Student: Which surface does this antibody Fv cover? The target is a winged helix-turn-helix domain-containing protein from Bacteroidales.

Target sequence: MKAKRAIYKLITSNPKVTTAQMADKLNISTRQVQKYLKRLTEQNLIVKEGSRINGSWKILDEEYTDFFGRI

Starting heavy and light variable domains: VH: QVQLQQSGAELSKPGASVKMSCKASGYNFKYGRMHWIKQRPGQGLEWIGYILAVNGYTEYNQNFKDKATLTADKSSSTAYMELSSLTSEDSAVYYCARGDPVDVYWGQGTTLTVSS VL: DIQLTQSPSSLAVSAGDNVTMSCKSSQSLLDDDFNVNLLAWYQQKPGQSPKLLIYWADKRESGVPDRFTGSGSGTDFTLTISRVQVEDLAIYYCHQSASGSTFGGGTKLEIK

Co-folded model of the target and the binder:
Amino acid sequence: MKAKRAIYKLITSNPKVTTAQMADKLNISTRQVQKYLKRLTEQNLIVKEGSRINGSWKILDEEYTDFFGRI
Amino acid sequence: QVQLQQSGAELSKPGASVKMSCKASGYNFKYGRMHWIKQRPGQGLEWIGYILAVNGYTEYNQNFKDKATLTADKSSSTAYMELSSLTSEDSAVYYCARGDPVDVYWGQGTTLTVSS
Amino acid sequence: DIQLTQSPSSLAVSAGDNVTMSCKSSQSLLDDDFNVNLLAWYQQKPGQSPKLLIYWADKRESGVPDRFTGSGSGTDFTLTISRVQVEDLAIYYCHQSASGSTFGGGTKLEIK
Repeated sequence: MKAKRAIYKLITSNPKVTTAQMADKLNISTRQVQKYLKRLTEQNLIVKEGSRINGSWKILDEEYTDFFGRI
Repeated sequence: QVQLQQSGAELSKPGASVKMSCKASGYNFKYGRMHWIKQRPGQGLEWIGYILAVNGYTEYNQNFKDKATLTADKSSSTAYMELSSLTSEDSAVYYCARGDPVDVYWGQGTTLTVSS
Repeated sequence: DIQLTQSPSSLAVSAGDNVTMSCKSSQSLLDDDFNVNLLAWYQQKPGQSPKLLIYWADKRESGVPDRFTGSGSGTDFTLTISRVQVEDLAIYYCHQSASGSTFGGGTKLEIK
């Protein structure tokens, strides 16, 4: 759970962040990062837009951030 | 500035369906939850559910799963709620509400009266 | 499902009094990811839409007077209004967003 939230926050602050950058920052494997990205995508929280090489992440649910809990 | 403008009052008969609207402006409608809340006269607030307009994803209060249907039209920035099989228990004010990083914005409410 | 129980259901006080109202949750509202309690307080004046006062149990929303104080954690939460004003006449609802969404039954505040 902590790693999934941390990945979400990294994407929020840098939509162009790479799996290698996330793995390094979180001290976990790139395979684990990809697993969490898949989970976040399946939960309708993020989507990858553009090409595989030049794409960026998009936050789909802006309420699921540090500002949620108001409603 | 964020604004939520709801459709006008409805008068319906038992057994019918009604569809009401919530038009949003002043923010990116596509990437936020639009919540719907029921309030019967003299009663408290009941959460119905929300929709994400970007892909039509919904979550419902289990009490409303067979009563309410939430949809959204991205091109008009309008969320819709349809209530089916109306009874007198559906007579209420219905609000749409949008939570975002800064605040919570509420529509003015749509009053539904179901009478025989 | 999370149930929220508010008490008292109503109270009447004089302007200038301090009031306290309770919201109790059937389950903890502490969120592990954000480490905050997902409990909010709403004010609804007659004929108006609800207005957010407090989020995360104790964080005052912008523009809300500091006489409104939220406290508590886990399952037990309190809204305190110091030096109640006539314009505080309203129904106060607690709300949880930890699992789905639930409003409490409300506490009606009347000013004598």

Tutor: Mainly the target's C-terminal stretch, K58 to I71, along with R5 and N44. Heavy R33 pairs with the acidic D61 and E63, light F34 and L38 lie against F68, and both chains meet R70 and I71. Numbering is sequential along each chain, not by an antibody scheme. All structures and binding outcomes here are computed, not measured.

Student: Does heavy L52Y + heavy P101T + light D31T weaken or strengthen the predicted association?

Tutor: It weakens it. In the parent sequence, the best design so far, heavy L52 rests against target D61 and heavy P101 against F67, while light D31 has no steady partner. The variant cannot be placed reliably, so its contacts and the replacement responsible are unknown.

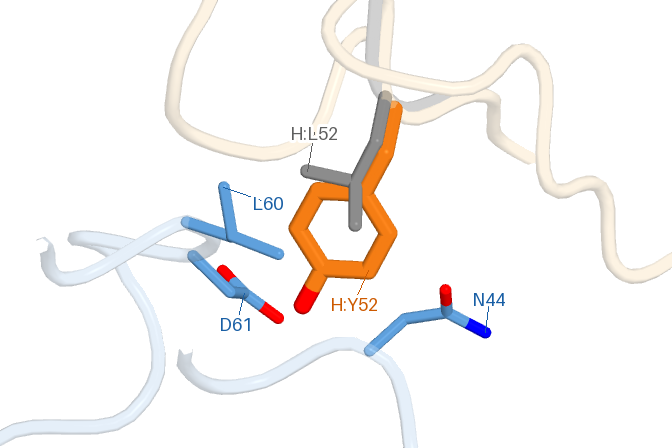
Heavy L52Y overlaid on the parent pose near target N44, L60 and D61, with the old side chain gray, the new one orange and target residues blue. The close-ups each come from a single predicted structure, whose polar contacts are dashed; a bond that most other predictions lack is treated as absent in the text.

Student: Tell me if heavy V54S + light F34H compromises binding.

Tutor: Yes, predicted binding is compromised. Heavy V54 touches target L60, and light F34 sits among R5, Y64, T65 and F68. Both replacements give up hydrophobic surface, a plausible cost, though the variant has no dependable pose to confirm it.

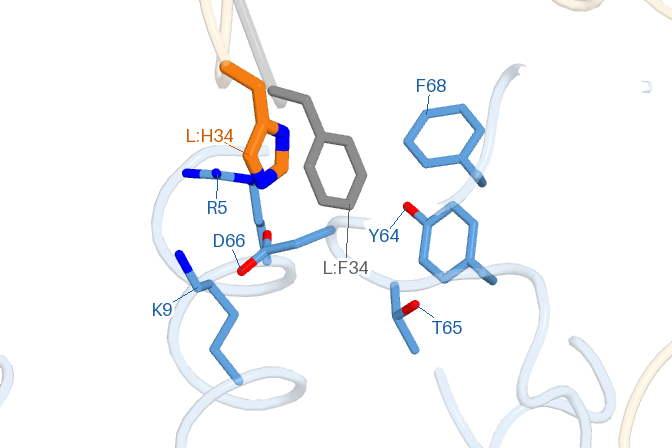
Light F34H overlaid on the parent pose near target R5, Y64, T65 and F68.

Student: Will the target be bound less tightly after heavy G99E?

Tutor: Yes, less tightly, by prediction. This CDR-H3 glycine only grazes target E63 and I71. The variant's placement is uncertain, but a long, charged side chain may be hard to accommodate where there was none.

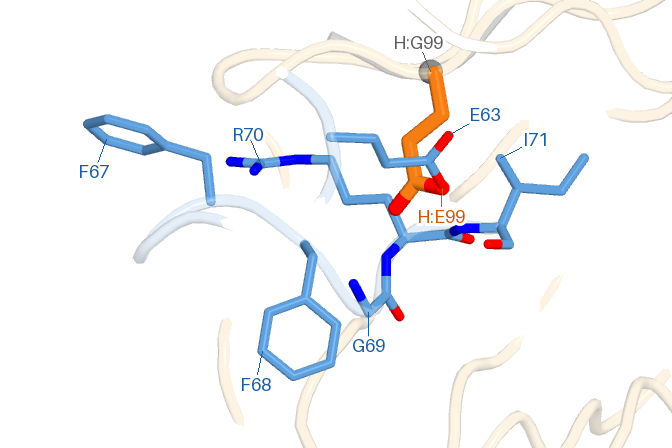
Heavy G99E overlaid on the parent pose near target E63, R70 and I71.

Student: Does light L38D weaken or strengthen the association?

Tutor: It is predicted to weaken it. This CDR-L1 leucine lies against target F68. No clear pose emerges, but a short, charged aspartate is probably a poor substitute beside that ring.

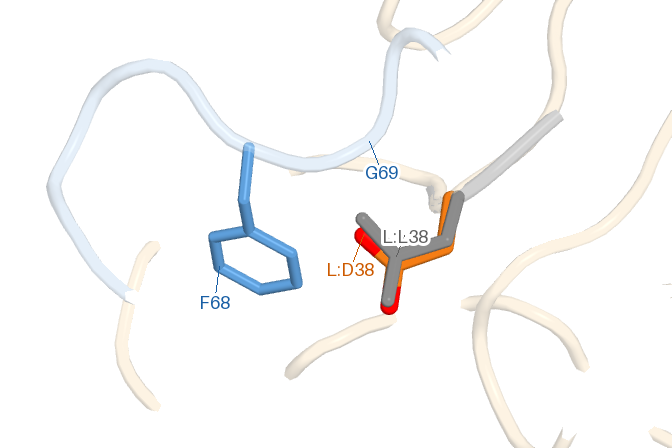
Light L38D overlaid on the parent pose near target F68 and G69.

Student: Tell me if heavy R33W + heavy P101K compromises binding.

Tutor: It doesn't; it strengthens predicted binding, and the pose shifts. Heavy R33's salt bridges to target D61 and E63 give way to a tryptophan that contacts Q43, L45, D66 and F67 and hydrogen-bonds to Q43's backbone. Heavy 101 leaves F67 for E63, and its backbone bonds to E63 and R70. CDR-H2 moves from L60 and D61 toward E42 and Q43. The broad indole may suit this partly nonpolar patch, though neither replacement is isolated. This becomes the parent sequence.

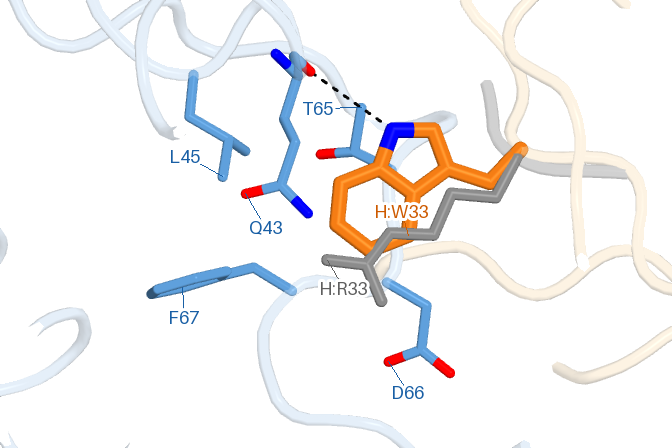
Heavy R33W near target Q43, L45, D66 and F67, with the old binder overlaid on the new pose.

Student: Will the target be bound less tightly after heavy Y31A + light D31G?

Tutor: Yes, that is the prediction. Heavy Y31 leans on target E62, and light D31 now forms a salt bridge with R5. Removing that charge pair may matter, but the replacements come together and the resulting pose is unresolved.

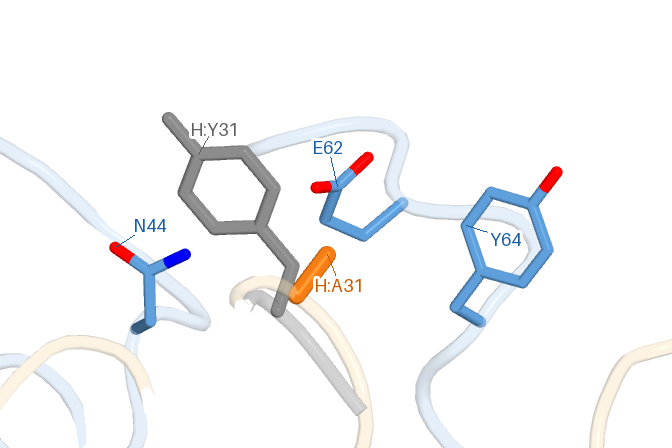
Heavy Y31A overlaid on the parent pose near target N44, E62 and Y64.

Student: In this pose, does heavy G99E weaken or strengthen the association?

Tutor: It weakens it greatly in the model. The glycine lies at the edge of contact with target Y64, T65, D66 and I71. Crowding or repulsion from D66 could contribute, although the variant's geometry is unreliable.

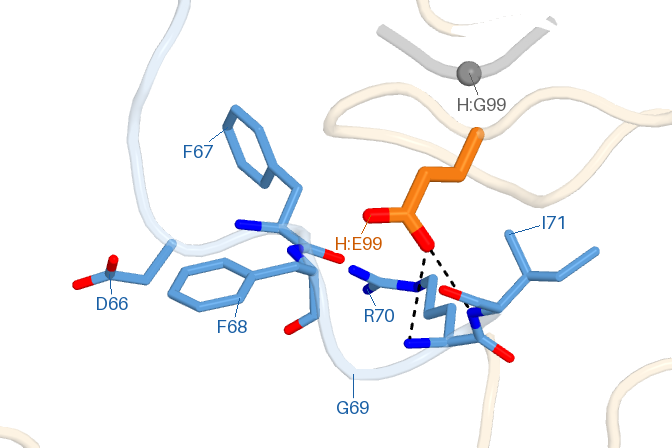
Heavy G99E near target D66, R70 and I71.

Student: Tell me if heavy Y31N compromises binding.

Tutor: No, predicted binding is about the same. The tyrosine's contact with target E62 goes, the asparagine just brushes N44, and light S97 loses its close fit against G69. The ring seems dispensable here, but the parent sequence stays.

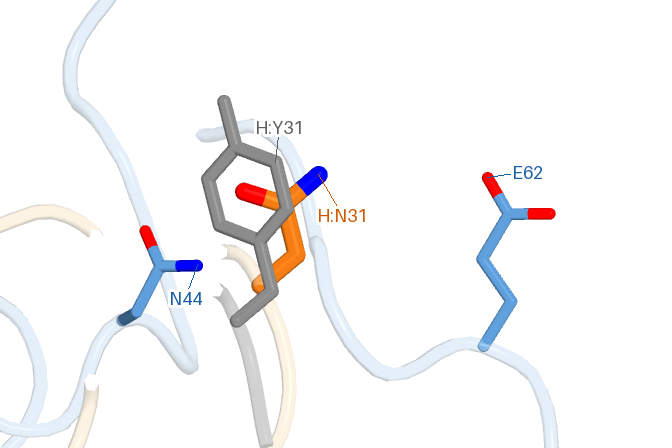
Heavy Y31N near target N44 and E62.

Student: Will the target be bound less tightly after heavy Y31K + heavy L52Y + light S97A?

Tutor: Yes, the model expects so. Heavy Y31 meets target E62, heavy L52 fits against Q43 and N44, and light S97 hydrogen-bonds to G69's backbone. Alanine lacks the hydroxyl for that bond, and tyrosine may be too bulky at heavy 52. Without a settled pose, both remain guesses.

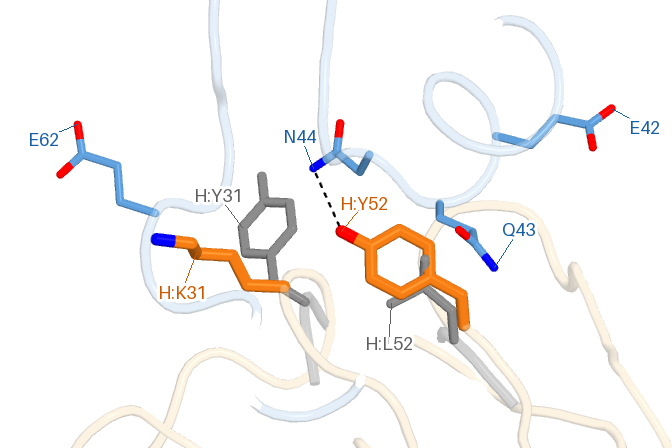
Heavy L52Y + heavy Y31K near target E42, Q43, N44 and E62.

Student: Does heavy D103L + light L30Y + light L38I weaken or strengthen the association?

Tutor: It sharply weakens the predicted association. Heavy D103 and light L30 only skim target R70 and K2, respectively, whereas light L38 nestles against R5 and F68. Isoleucine's different branching might spoil that fit, but there is no trustworthy pose, and either other replacement could be responsible.

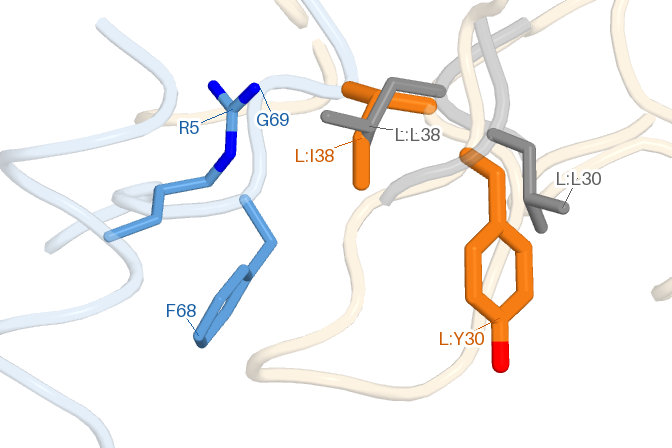
Light L38I + light L30Y overlaid on the parent pose near target R5, F68 and G69.

Student: Tell me if heavy R98Y + heavy D103E + light L38K compromises binding.

Tutor: Yes, severely, according to the prediction. Heavy R98 is only marginally in touch with target E63 and Y64, as heavy D103 is with R70. Light K38 would put a positive charge beside R5 and F68, which may be unfavorable, though the variant cannot be positioned with confidence.

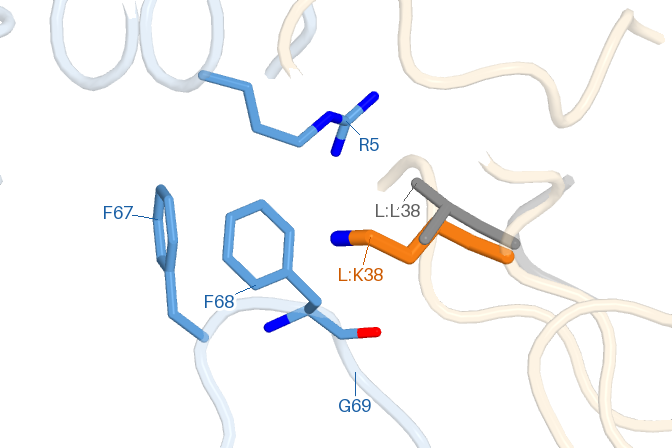
Light L38K overlaid on the parent pose near target R5 and F68.

Student: Will the target be bound less tightly after heavy E59S + light E61L?

Tutor: Yes, far less tightly, as modelled. Heavy E59 forms a salt bridge with target R39 and a hydrogen bond with Q43, while light E61 pairs with R70. The new pose is undetermined, but neither serine nor leucine can balance an arginine's charge, so one or both pairings probably matter.

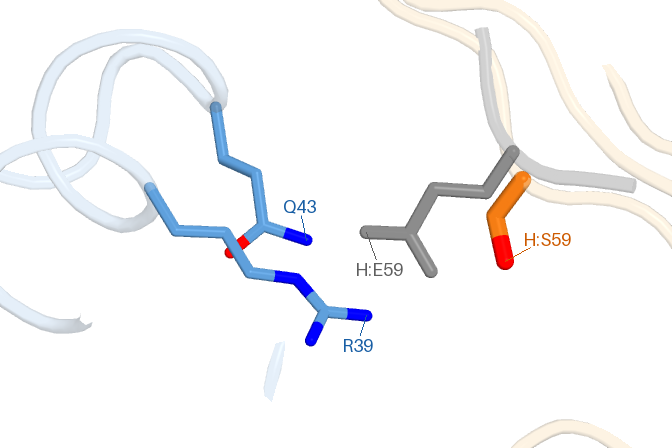
Heavy E59S overlaid on the parent pose near target R39 and Q43.

Student: Does light A98D weaken or strengthen the association?

Tutor: It strengthens it greatly in the model. This CDR-L3 alanine offers only a backbone hydrogen bond to target R5. Aspartate keeps it and adds salt bridges with K2 and R5, so matching the basic N-terminal helix likely explains the gain. Light S28 also bonds to K2, light F34 reaches F67, and light S97 bonds to F68's backbone. This becomes the parent sequence.

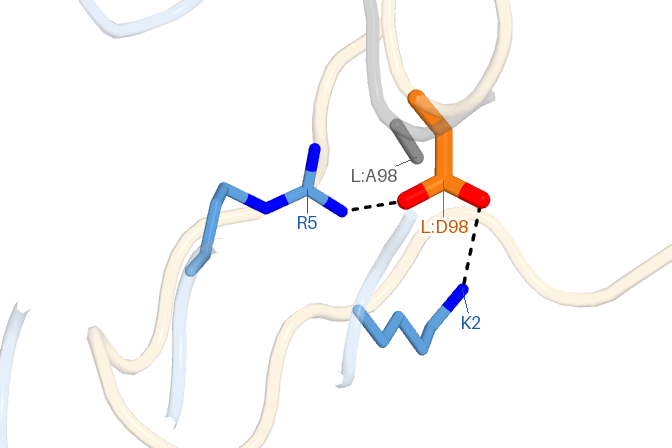
Light A98D near target K2 and R5.

Student: Tell me if heavy Y31N + heavy G99E + light F34Y compromises binding.

Tutor: Yes, predicted binding falls steeply, and the pose shifts. Heavy 31 loses target Y64 and scarcely reaches F67, which the new glutamate presses against. Light 34 keeps F68 but loses R5, K9 and F67, and heavy W33 leaves L45 and D66. G99E is the likeliest cause, given its results alone.

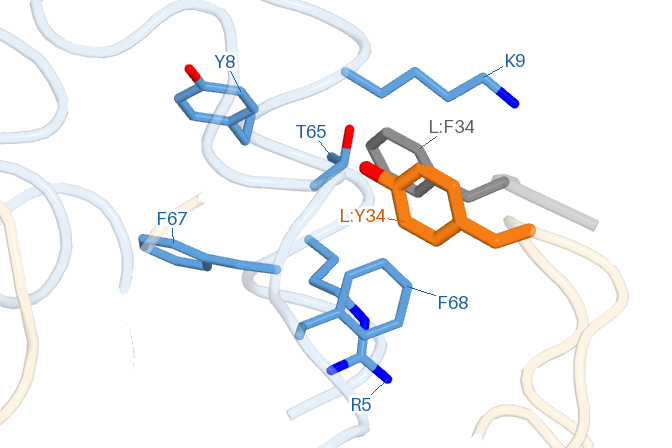
Light F34Y near target R5, K9, F67 and F68.

Student: Will the target be bound less tightly after heavy F29S + light D33A + light F34Y?

Tutor: No, more tightly, by prediction. Heavy 29 has no steady target contact either way, and light 33 retains target A6 and its backbone bond to K9. Light Y34 keeps R5, K9 and F68, trading F67 for T65. Light L52 and Y55 engage R70, and light W56 bonds to F68's backbone, while the heavy chain loses contacts with Y64, D66 and R70. These changes do not single out a cause. All three replacements enter the parent sequence.

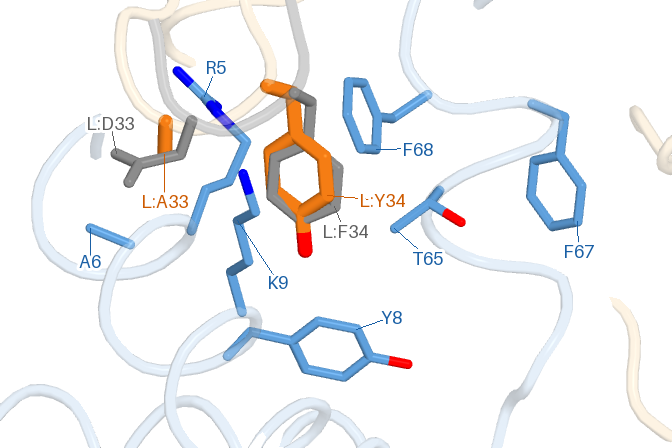
Light F34Y + light D33A near target R5, A6, K9, T65 and F68.

Student: Does heavy A53L + heavy G99E + light L39F weaken or strengthen the association?

Tutor: It weakens the predicted association. Heavy 53 has no steady partner before or after, and light 39 loses its faint touch with target G69. Heavy 99, formerly just grazing F67 and I71, gains a salt bridge with R70 and bonds to the backbone of R70 and I71, but sits close to the like-charged D66. Light Y55 loses its bond to R70. The new bonds may not repay the repulsion and rearrangement, though the other replacements could contribute.

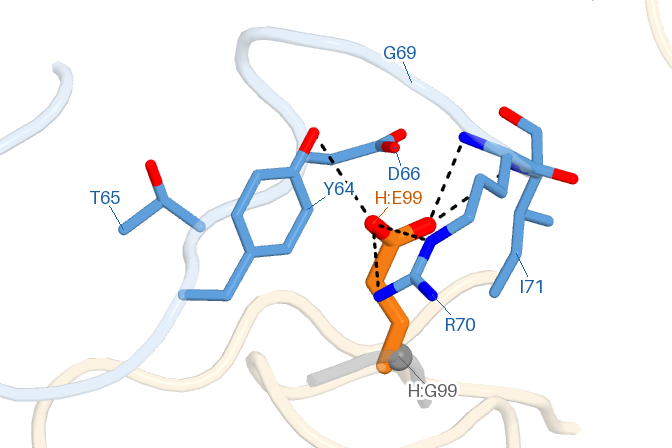
Heavy G99E near target D66, R70 and I71.

Student: Which design is best overall, and what does this target want?

Tutor: The one carrying heavy F29S + R33W + P101K and light D33A + F34Y + A98D. It is predicted to bind far better than the start, with moderate confidence in its interface.

Final sequences: VH: QVQLQQSGAELSKPGASVKMSCKASGYNSKYGWMHWIKQRPGQGLEWIGYILAVNGYTEYNQNFKDKATLTADKSSSTAYMELSSLTSEDSAVYYCARGDKVDVYWGQGTTLTVSS VL: DIQLTQSPSSLAVSAGDNVTMSCKSSQSLLDDAYNVNLLAWYQQKPGQSPKLLIYWADKRESGVPDRFTGSGSGTDFTLTISRVQVEDLAIYYCHQSDSGSTFGGGTKLEIK

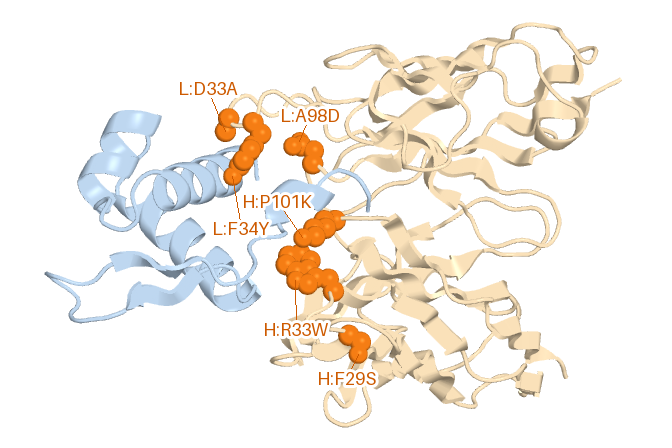
The whole final complex, with the target pale blue, the binder pale orange and side chains that differ from the start as orange spheres.

Tutor: The predictions favor acidic side chains facing the target's basic ones: light D98 at K2 and R5, light D31 at R5, heavy E59 at R39 and light E61 at R70. Only light D98 is supported by a lone replacement.

They also favor aromatic and nonpolar contacts: heavy W33 against Q43 and L45, and light L38 and an aromatic at light 34 against R5 and F68. In the final model, CDR-H2 covers E42 to N44, heavy K101 lies by E63 and D66, and the target's tail is held by heavy H35 and V104 and light Y42, Y55, H95 and S97. Heavy 31 appears to tolerate asparagine.

The predictions argue against glutamate at heavy 99, which fares worse in every variant carrying it, and against replacing light L38, most clearly with aspartate. They also discourage stripping the acids that face the target's arginines.